# Substitutions at a nanobody interface with TnpV

The starting design was a nanobody (VHH) modelled against a largely helical surface of the TnpV protein from Christensenella.

Target sequence: MIELNYLEEADGTMKPLLEVKETILPLTKYGLMRKKFLKEQMSAVYLSLQVTDSLYEHCREVETRAQDMKERVKKDLRALSKPPETEDFMEMVAYQNGIDHQAEEMVLKEIVYSKEIPTITMKKE

Starting nanobody: QVQLVETGGGLVQPGGSLRLSCTASGFTSGIVRYTWYRQAPGKQRELVAVIYTIAGYTNYTDSVRGRFTISRDNTKNMVYLQMNSLKPEDTAVYYCNVNHDESWGQGTQVTVSS

Structure prediction before any mutation:
């Protein structure tokens, strides 16, 4: 029988294992938040991405961009606001948590919850 | 390709004001972050101010807080730096940047001298 290579294998699909599966990593926090946001707040866009088989790749792109921007924002915030001169670890933890929280809030608003309509790219395979 | 053009620099006396402008073009994705940097002779380029477009957050390095104001014009893809109460230590070439692009413009010279 078959066959595992391609596809199917597992079911009735005629596509073998599939180029779709080559992006096998599950979405993480920001990608899942983006998916939920589209489903609840931009459902027409959500459906368009589903029918063009682009939803995962869009959410993965957003998650990658959000994580990259978060690290850049954290660098900006540290460059603009010096850490406390202390050996008290609780004060330093509070500073770092504040930086992380501010950076996350910004990337959520700017990237993850963006209402800009994405360009839909059709997969050709 | 991203192109950045800074304008508005010049020679000004201490206590004076300048308004810098930056036009960004050639970008392929939306701009979510504008920055101003400056580089004084013999020093490394330092971040001066940042504005994030949707969240509206601005922030400044300590030495300019309260004197400089970063702002943007959504319709023209421009960012500005209003510089008030200028001091000799503000003398530098000022550069803008968008997102975290590695392209740089020529910058605009600001000289504060009596």
């Amino acid at each position: 029988m078959i066959e595992l290579n391609y596809l199917e294998e597992a079911d009735g699909t005629m596509k073998p294992l599939l180029e779709v599966k080559e992006t096998i990593l599950p979405l993480t926090k920001y990608g899942l938040m983006r998916k939920k946001f589209l489903k609840e707040q931009m459902s027409a866009v959500y459906l368009s991405l589903q029918v063009t088989d682009s939803l995962y790749e869009h959410c993965r792109e957003v998650e990658t961009r959000a994580q990259d921007m978060k690290e850049r924002v954290k660098k900006d915030l540290r460059a603009l606001s010096k850490p406390p001169e202390t050996e008290d670890f609780m004060e330093m933890v509070a500073y770092q948590n504040g930086i992380d929280h501010q950076a996350e809030e910004m990337v959520l608003k700017e990237i993850v919850y963006s209402k800009e309509i994405p360009t839909i790219t059709m997969k050709k395979e | 390709q991203v192109q950045l053009v800074e304008t508005g620099g010049g020679l000004v006396q201490p206590g004076g004001s300048l308004r810098l402008s930056c036009t960004a073009s050639g970008f392929t994705s939306g701009i979510v972050r504008y920055t101003w940097y400056r580089q004084a002779p013999g020093k490394q380029r330092e971040l001066v101010a940042v504005i994030y477009t949707i969240a509206g957050y601005t922030n400044y390095t300590d030495s300019v807080r309260g004197r400089f104001t970063i702002s943007r014009d959504n319709t023209k893809n421009m960012v500005y730096l209003q510089m008030n109460s200028l001091k000799p230590e503000d003398t530098a070439v000022y550069y803008c940047n968008v997102n975290h692009d590695e392209s740089w413009g020529q910058g605009t010279q600001v000289t504060v001298s009596s």

Numbering is sequential along each chain and follows no antibody scheme. In the binder's CDR2 loop, Tyr52 and Tyr57 lay against target Met106, while the backbone of residues 53 to 55 hydrogen-bonded to target Glu110. Binder Leu47, Val50 and Asn59 gathered around target Leu80. Arg33 in CDR1 formed a salt bridge with target Asp76, and His100 in CDR3 rested on target Met69 and Arg72.

All structures and changes in binding were computed, not measured. Every substitution was made in the binder.

## The surface around target Val73 and Asp76

Step 1 changed tyrosine 52 to leucine. The tyrosine had touched target Val73, Met106 and Glu110 and hydrogen-bonded to Asp76. Predicted binding was impaired. The variant could not be placed reliably, perhaps because leucine fitted this surface less well than a flat ring.

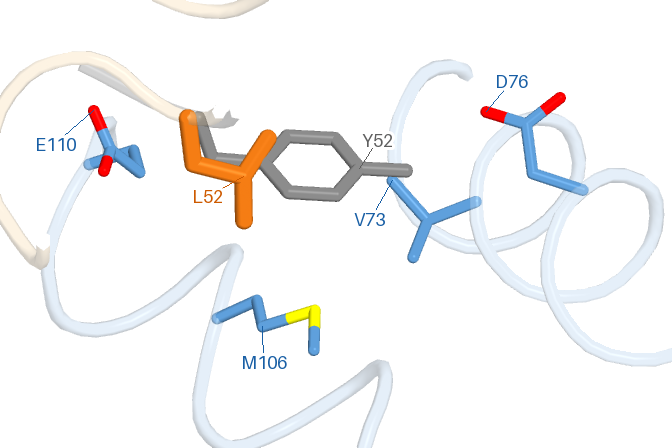
Tyrosine 52 (gray) to leucine (orange), with target Val73, Asp76, Met106 and Glu110 (blue). Only one of the repeated predictions is pictured each time, with dashes for its possible hydrogen bonds; the text counts only contacts that most of the models share.

Step 2 returned to the starting design and changed the same tyrosine 52 to tryptophan. In terms of modelled binding, this was a setback. No dependable pose emerged, and the larger ring may have been hard to accommodate in this version of the interface.

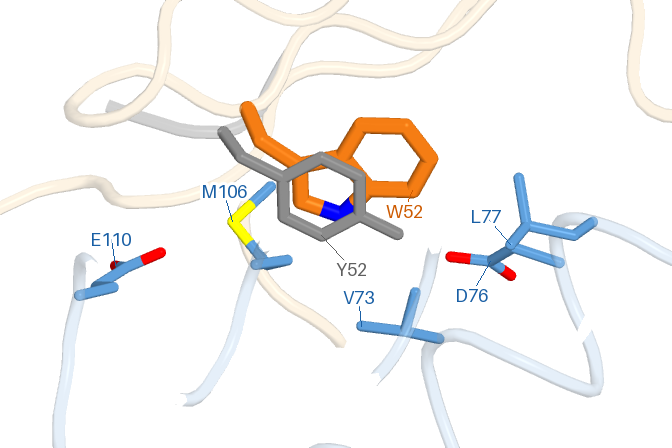
Tyrosine 52 to tryptophan, with target Val73, Asp76, Leu77, Met106 and Glu110.

Step 3 changed tyrosine 52 to lysine, at the same site beside target Asp76 and Glu110. Predicted affinity was reduced. The binding geometry was uncertain, suggesting that a positive charge could not replace the ring despite the acidic neighbours.

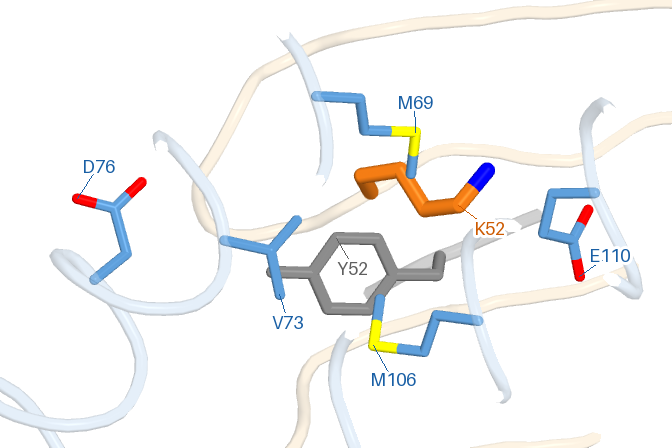
Tyrosine 52 to lysine, with target Met69, Val73, Asp76, Met106 and Glu110.

Step 4 changed arginine 33 to tyrosine. The arginine had been paired with target Asp76. According to the prediction, the variant bound far better, and it became the running best. Tyr33 lay against target Met69, Val73 and Asp76 and hydrogen-bonded to Asp76 and the Arg72 backbone. Elsewhere, binder Val32 reached target Met69, Leu47 reached Ala79, and Tyr37 gained a hydrogen bond to Asp76. Tyrosine probably helped by covering a nonpolar patch while still offering the aspartate a polar partner.

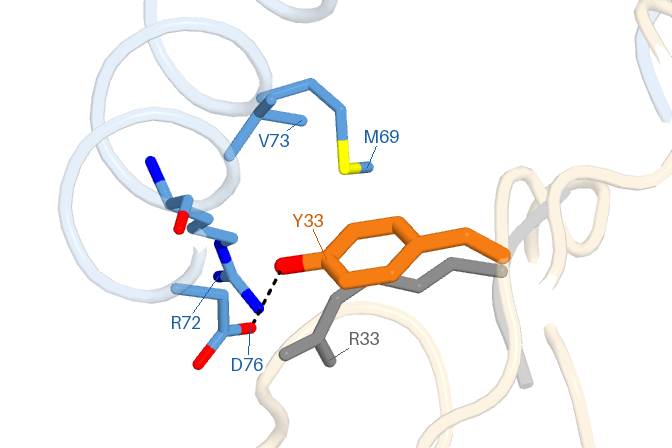
Arginine 33 to tyrosine, with target Met69, Arg72, Val73 and Asp76.

## CDR3 and target Arg72

Step 5 changed asparagine 99 to tyrosine. The asparagine had touched target Met69 and hydrogen-bonded through its backbone to Arg72. There was reason to expect much weaker binding. Tyr99 only grazed Arg72, binder Val32 lost target Ile111, and Tyr33 lost its hold on Val73 and the Arg72 backbone. The added bulk seems to have displaced neighbouring CDR1.

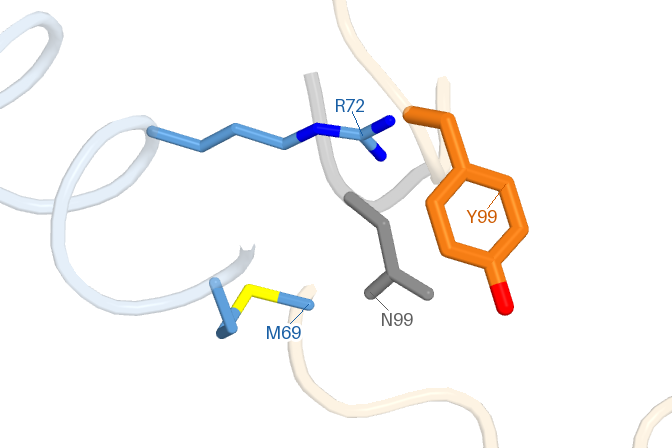
Asparagine 99 to tyrosine, with target Met69 and Arg72.

Step 6 changed histidine 100 to tyrosine. In the running best, the histidine lay against target Arg72, Lys75 and Asp76, hydrogen-bonding to Asp76 and, through its backbone, to Arg72. In the model, the variant looked like a far worse binder. It had no reliable pose, possibly because the longer ring could not reproduce the histidine's bonding geometry.

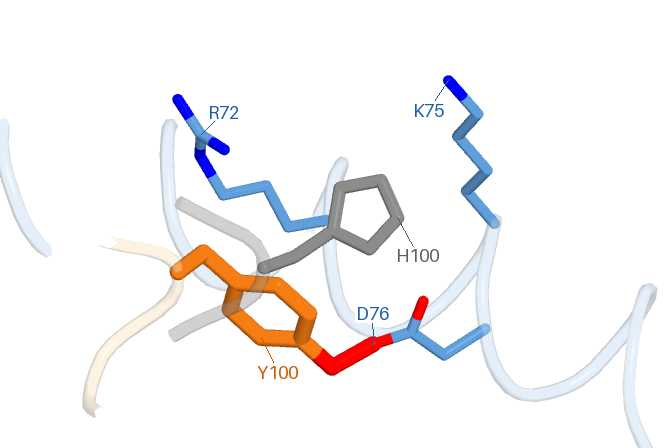
Histidine 100 to tyrosine, with target Arg72, Lys75 and Asp76.

Step 7 changed aspartate 101 to tyrosine, at a position that only brushed target Arg72. Predicted binding was severely impaired. The complex was poorly defined, and so slight an original contact does not explain the loss.

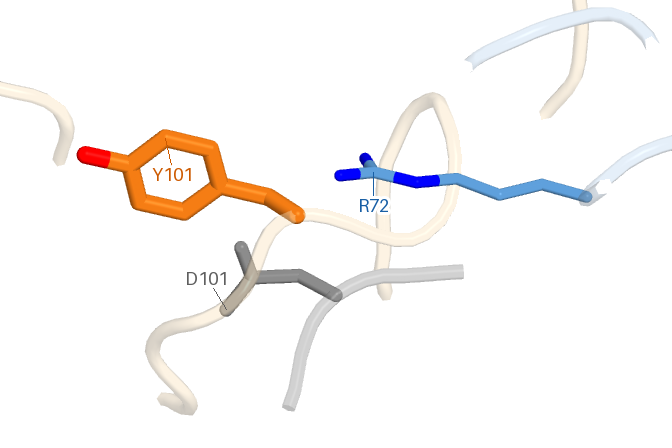
Aspartate 101 to tyrosine, with target Arg72.

## CDR1, CDR2 and the region of target Glu110

Step 8 changed valine 32 to leucine. The valine had nestled against target Met69, Glu110 and Ile111. In computed binding, this was a large retreat from the running best. No trustworthy placement was found, and the space may have been too tight for a longer side chain.

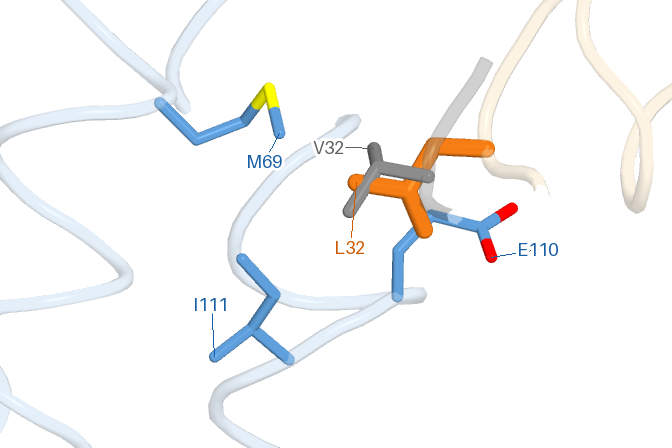
Valine 32 to leucine, with target Met69, Glu110 and Ile111.

Step 9 changed isoleucine 54 to threonine. The isoleucine had rested on target Glu110 and bonded to it through the backbone. Predicted affinity was sharply reduced. The pose was unresolved, but a smaller, more polar side chain plausibly gave up useful nonpolar packing.

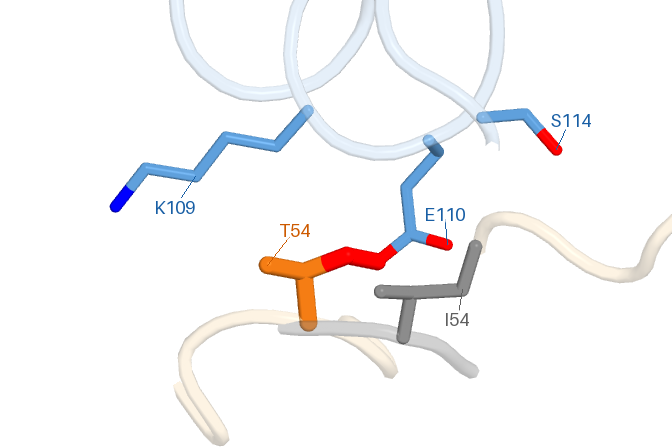
Isoleucine 54 to threonine, with target Lys109, Glu110 and Ser114.

Step 10 changed tyrosine 52 to isoleucine. The tyrosine still touched target Val73, Met106 and Glu110, though it no longer bonded to Asp76. According to the prediction, the variant bound far worse than the running best. As with leucine, no clear pose emerged, suggesting that hydrophobicity without a ring was insufficient.

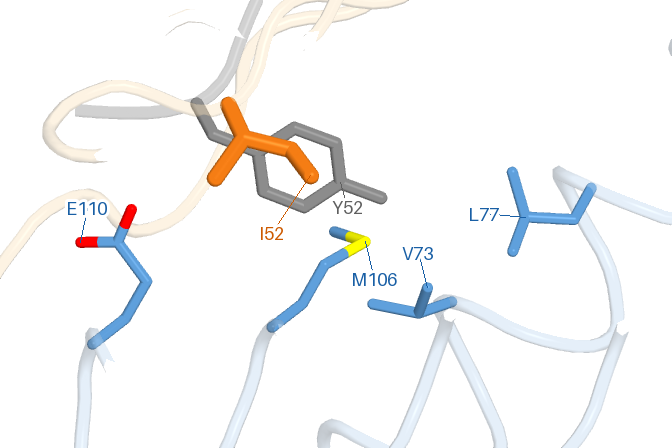
Tyrosine 52 to isoleucine, with target Val73, Leu77, Met106 and Glu110.

Step 11 changed threonine 28 to serine, at a site without persistent target contact. Binding was expected to be neither appreciably stronger nor weaker, and threonine was retained. Serine also made no lasting contact, which probably explains the indifference.

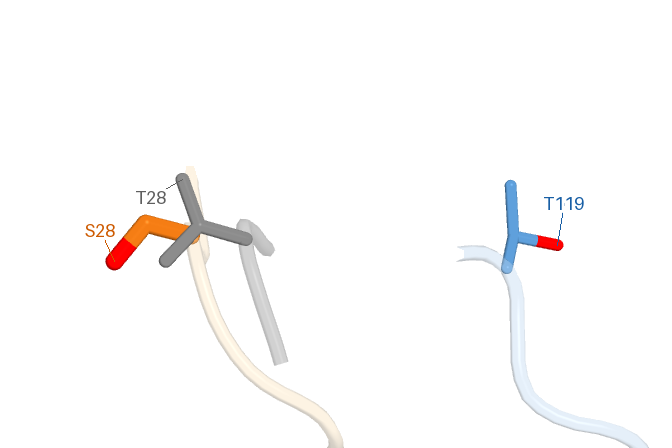
Threonine 28 to serine, with target Thr119.

Step 12 changed isoleucine 54 to asparagine, again at the contact with target Glu110. The modelled variant looked like a much poorer binder than the running best. Asn54 kept the packing and backbone bond and added a hydrogen bond to Glu110, but binder Tyr52 lost touch with that residue. Together with the threonine result, this suggests that nonpolar bulk mattered more here than extra hydrogen bonding.

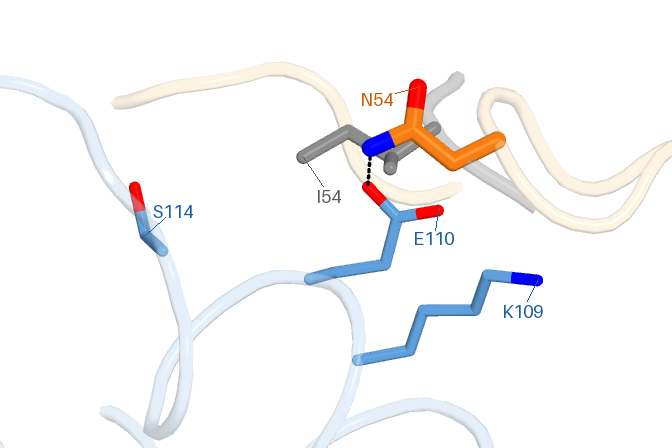
Isoleucine 54 to asparagine, with target Lys109, Glu110 and Ser114.

## CDR2 and CDR3 across the target helices

Step 13 changed threonine 53 to valine and histidine 100 to arginine. The threonine had bonded to target Glu110 through both backbone and side chain, and the histidine had engaged Arg72, Lys75 and Asp76. Predicted binding was improved, and both substitutions joined Tyr33 in the running best. Val53 made only glancing contact with Glu110. Arg100 lay along target Arg72 and Lys75 and formed a salt bridge with Asp76, which may have outweighed repulsion from the nearby Lys75. Neither substitution was tested alone, so the gain cannot be assigned to either.

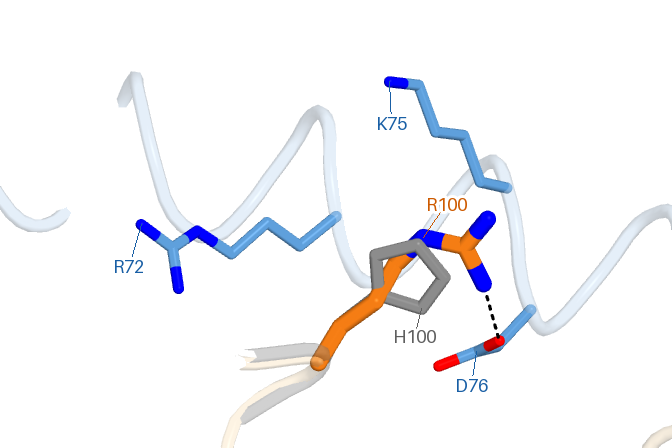
Histidine 100 to arginine, with target Arg72, Lys75 and Asp76.

Step 14 changed asparagine 59 to tyrosine and asparagine 99 to serine. The former had touched target Leu80, and the latter Met69 and Arg72. In terms of predicted binding, the pair fell far behind the running best. The variant could not be positioned with confidence. Crowding near Leu80, lost packing on Met69, or both could have been responsible.

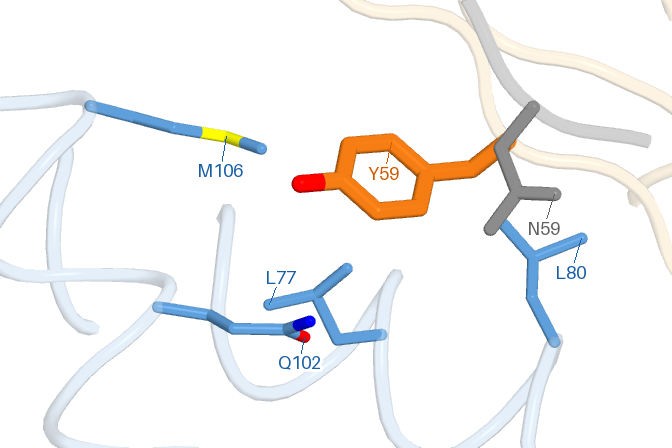
Asparagine 59 to tyrosine, with target Leu77, Leu80, Gln102 and Met106.

Step 15 changed tyrosine 52 to tryptophan, now alongside Tyr33, Val53 and Arg100. The tyrosine had lain against target Val73, Met106 and Glu110. Computed affinity was essentially unchanged, and the substitution was not kept. Trp52 touched the same residues, and binder Arg100 gained packing against target Asp76. The contrast with step 2 suggests that tolerance of the larger ring depended on the surrounding interface.

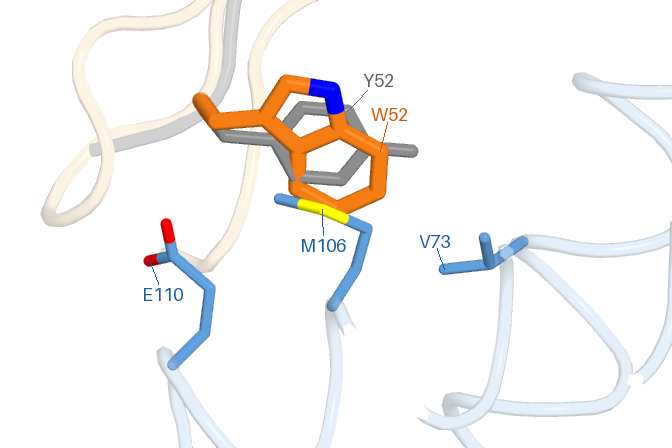
Tyrosine 52 to tryptophan, with target Val73, Met106 and Glu110.

Step 16 changed aspartate 101 to serine, at the marginal contact with target Arg72. According to the prediction, the variant bound about as well as the running best, which stayed in place. Serine likewise just skimmed Arg72. The negative charge thus seemed dispensable, and the earlier loss with tyrosine may have reflected its size.

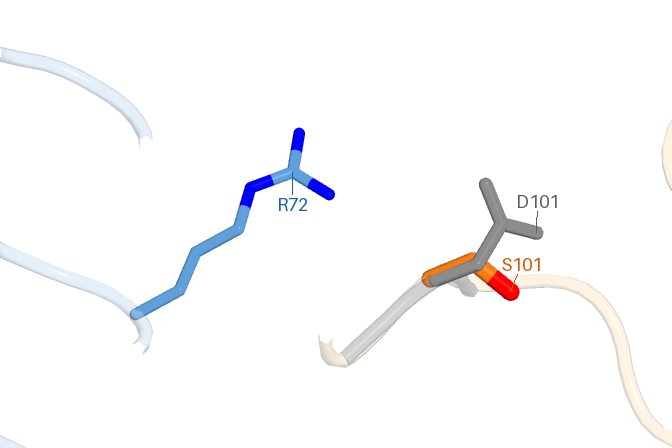
Aspartate 101 to serine, with target Arg72.

Step 17 changed tyrosine 52 to phenylalanine, removing the hydroxyl from the ring that met target Val73, Met106 and Glu110. There was reason to expect stronger binding, and the substitution was kept. Phe52 preserved those contacts, while binder Val53 regained a backbone hydrogen bond to target Glu110, Tyr57 bonded to Gln102, and Arg100 settled against Asp76. With its bond to Asp76 already gone, the hydroxyl may have been a liability on this largely nonpolar patch.

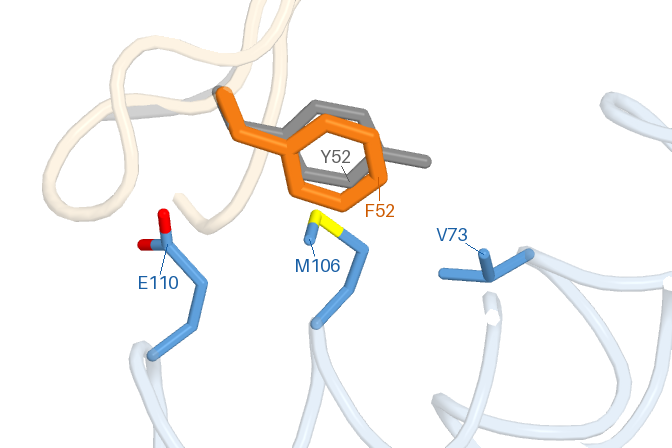
Tyrosine 52 to phenylalanine, with target Val73, Met106 and Glu110.

## The interface as a whole

The best design overall combined arginine 33 to tyrosine, tyrosine 52 to phenylalanine, threonine 53 to valine and histidine 100 to arginine. It was predicted to bind far better than the starting design, with a confidently modelled interface.

Final nanobody: QVQLVETGGGLVQPGGSLRLSCTASGFTSGIVYYTWYRQAPGKQRELVAVIFVIAGYTNYTDSVRGRFTISRDNTKNMVYLQMNSLKPEDTAVYYCNVNRDESWGQGTQVTVSS

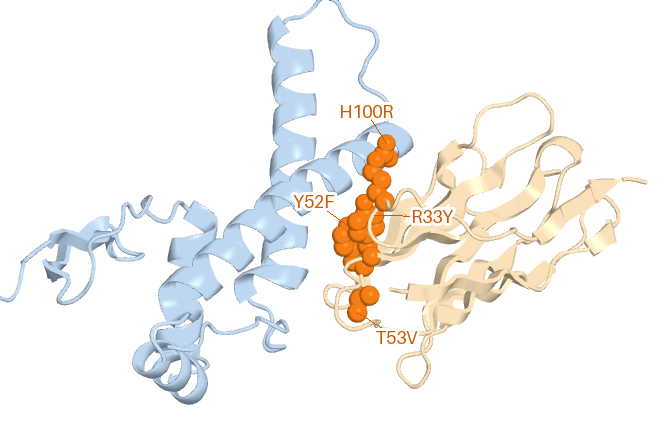
The final complex, with the target pale blue, the binder pale orange and the side chains that differ from the start as orange spheres.

The predictions favoured a binder that covered the target's nonpolar Met69, Val73 and Met106 while supplying partners for Asp76 and Glu110. On the binder, this meant tyrosine at 33, for both packing and hydrogen bonding, and an aromatic ring at 52, preferably phenylalanine. Compact valine at 32, nonpolar isoleucine at 54 and asparagine at 99 were preferred to the alternatives tried. Target Glu110 was held by the backbone of binder residues 53 to 55, target Leu80 by Leu47, Val50 and Asn59, and target Asp76 by Tyr33, Tyr37 and Arg100, although the arginine was supported only in combination with Val53.

The predictions argued against aliphatic residues or lysine at binder position 52, small polar residues at 54, leucine at 32, tyrosine at 99, 100 or 101, and the pairing of Tyr59 with Ser99.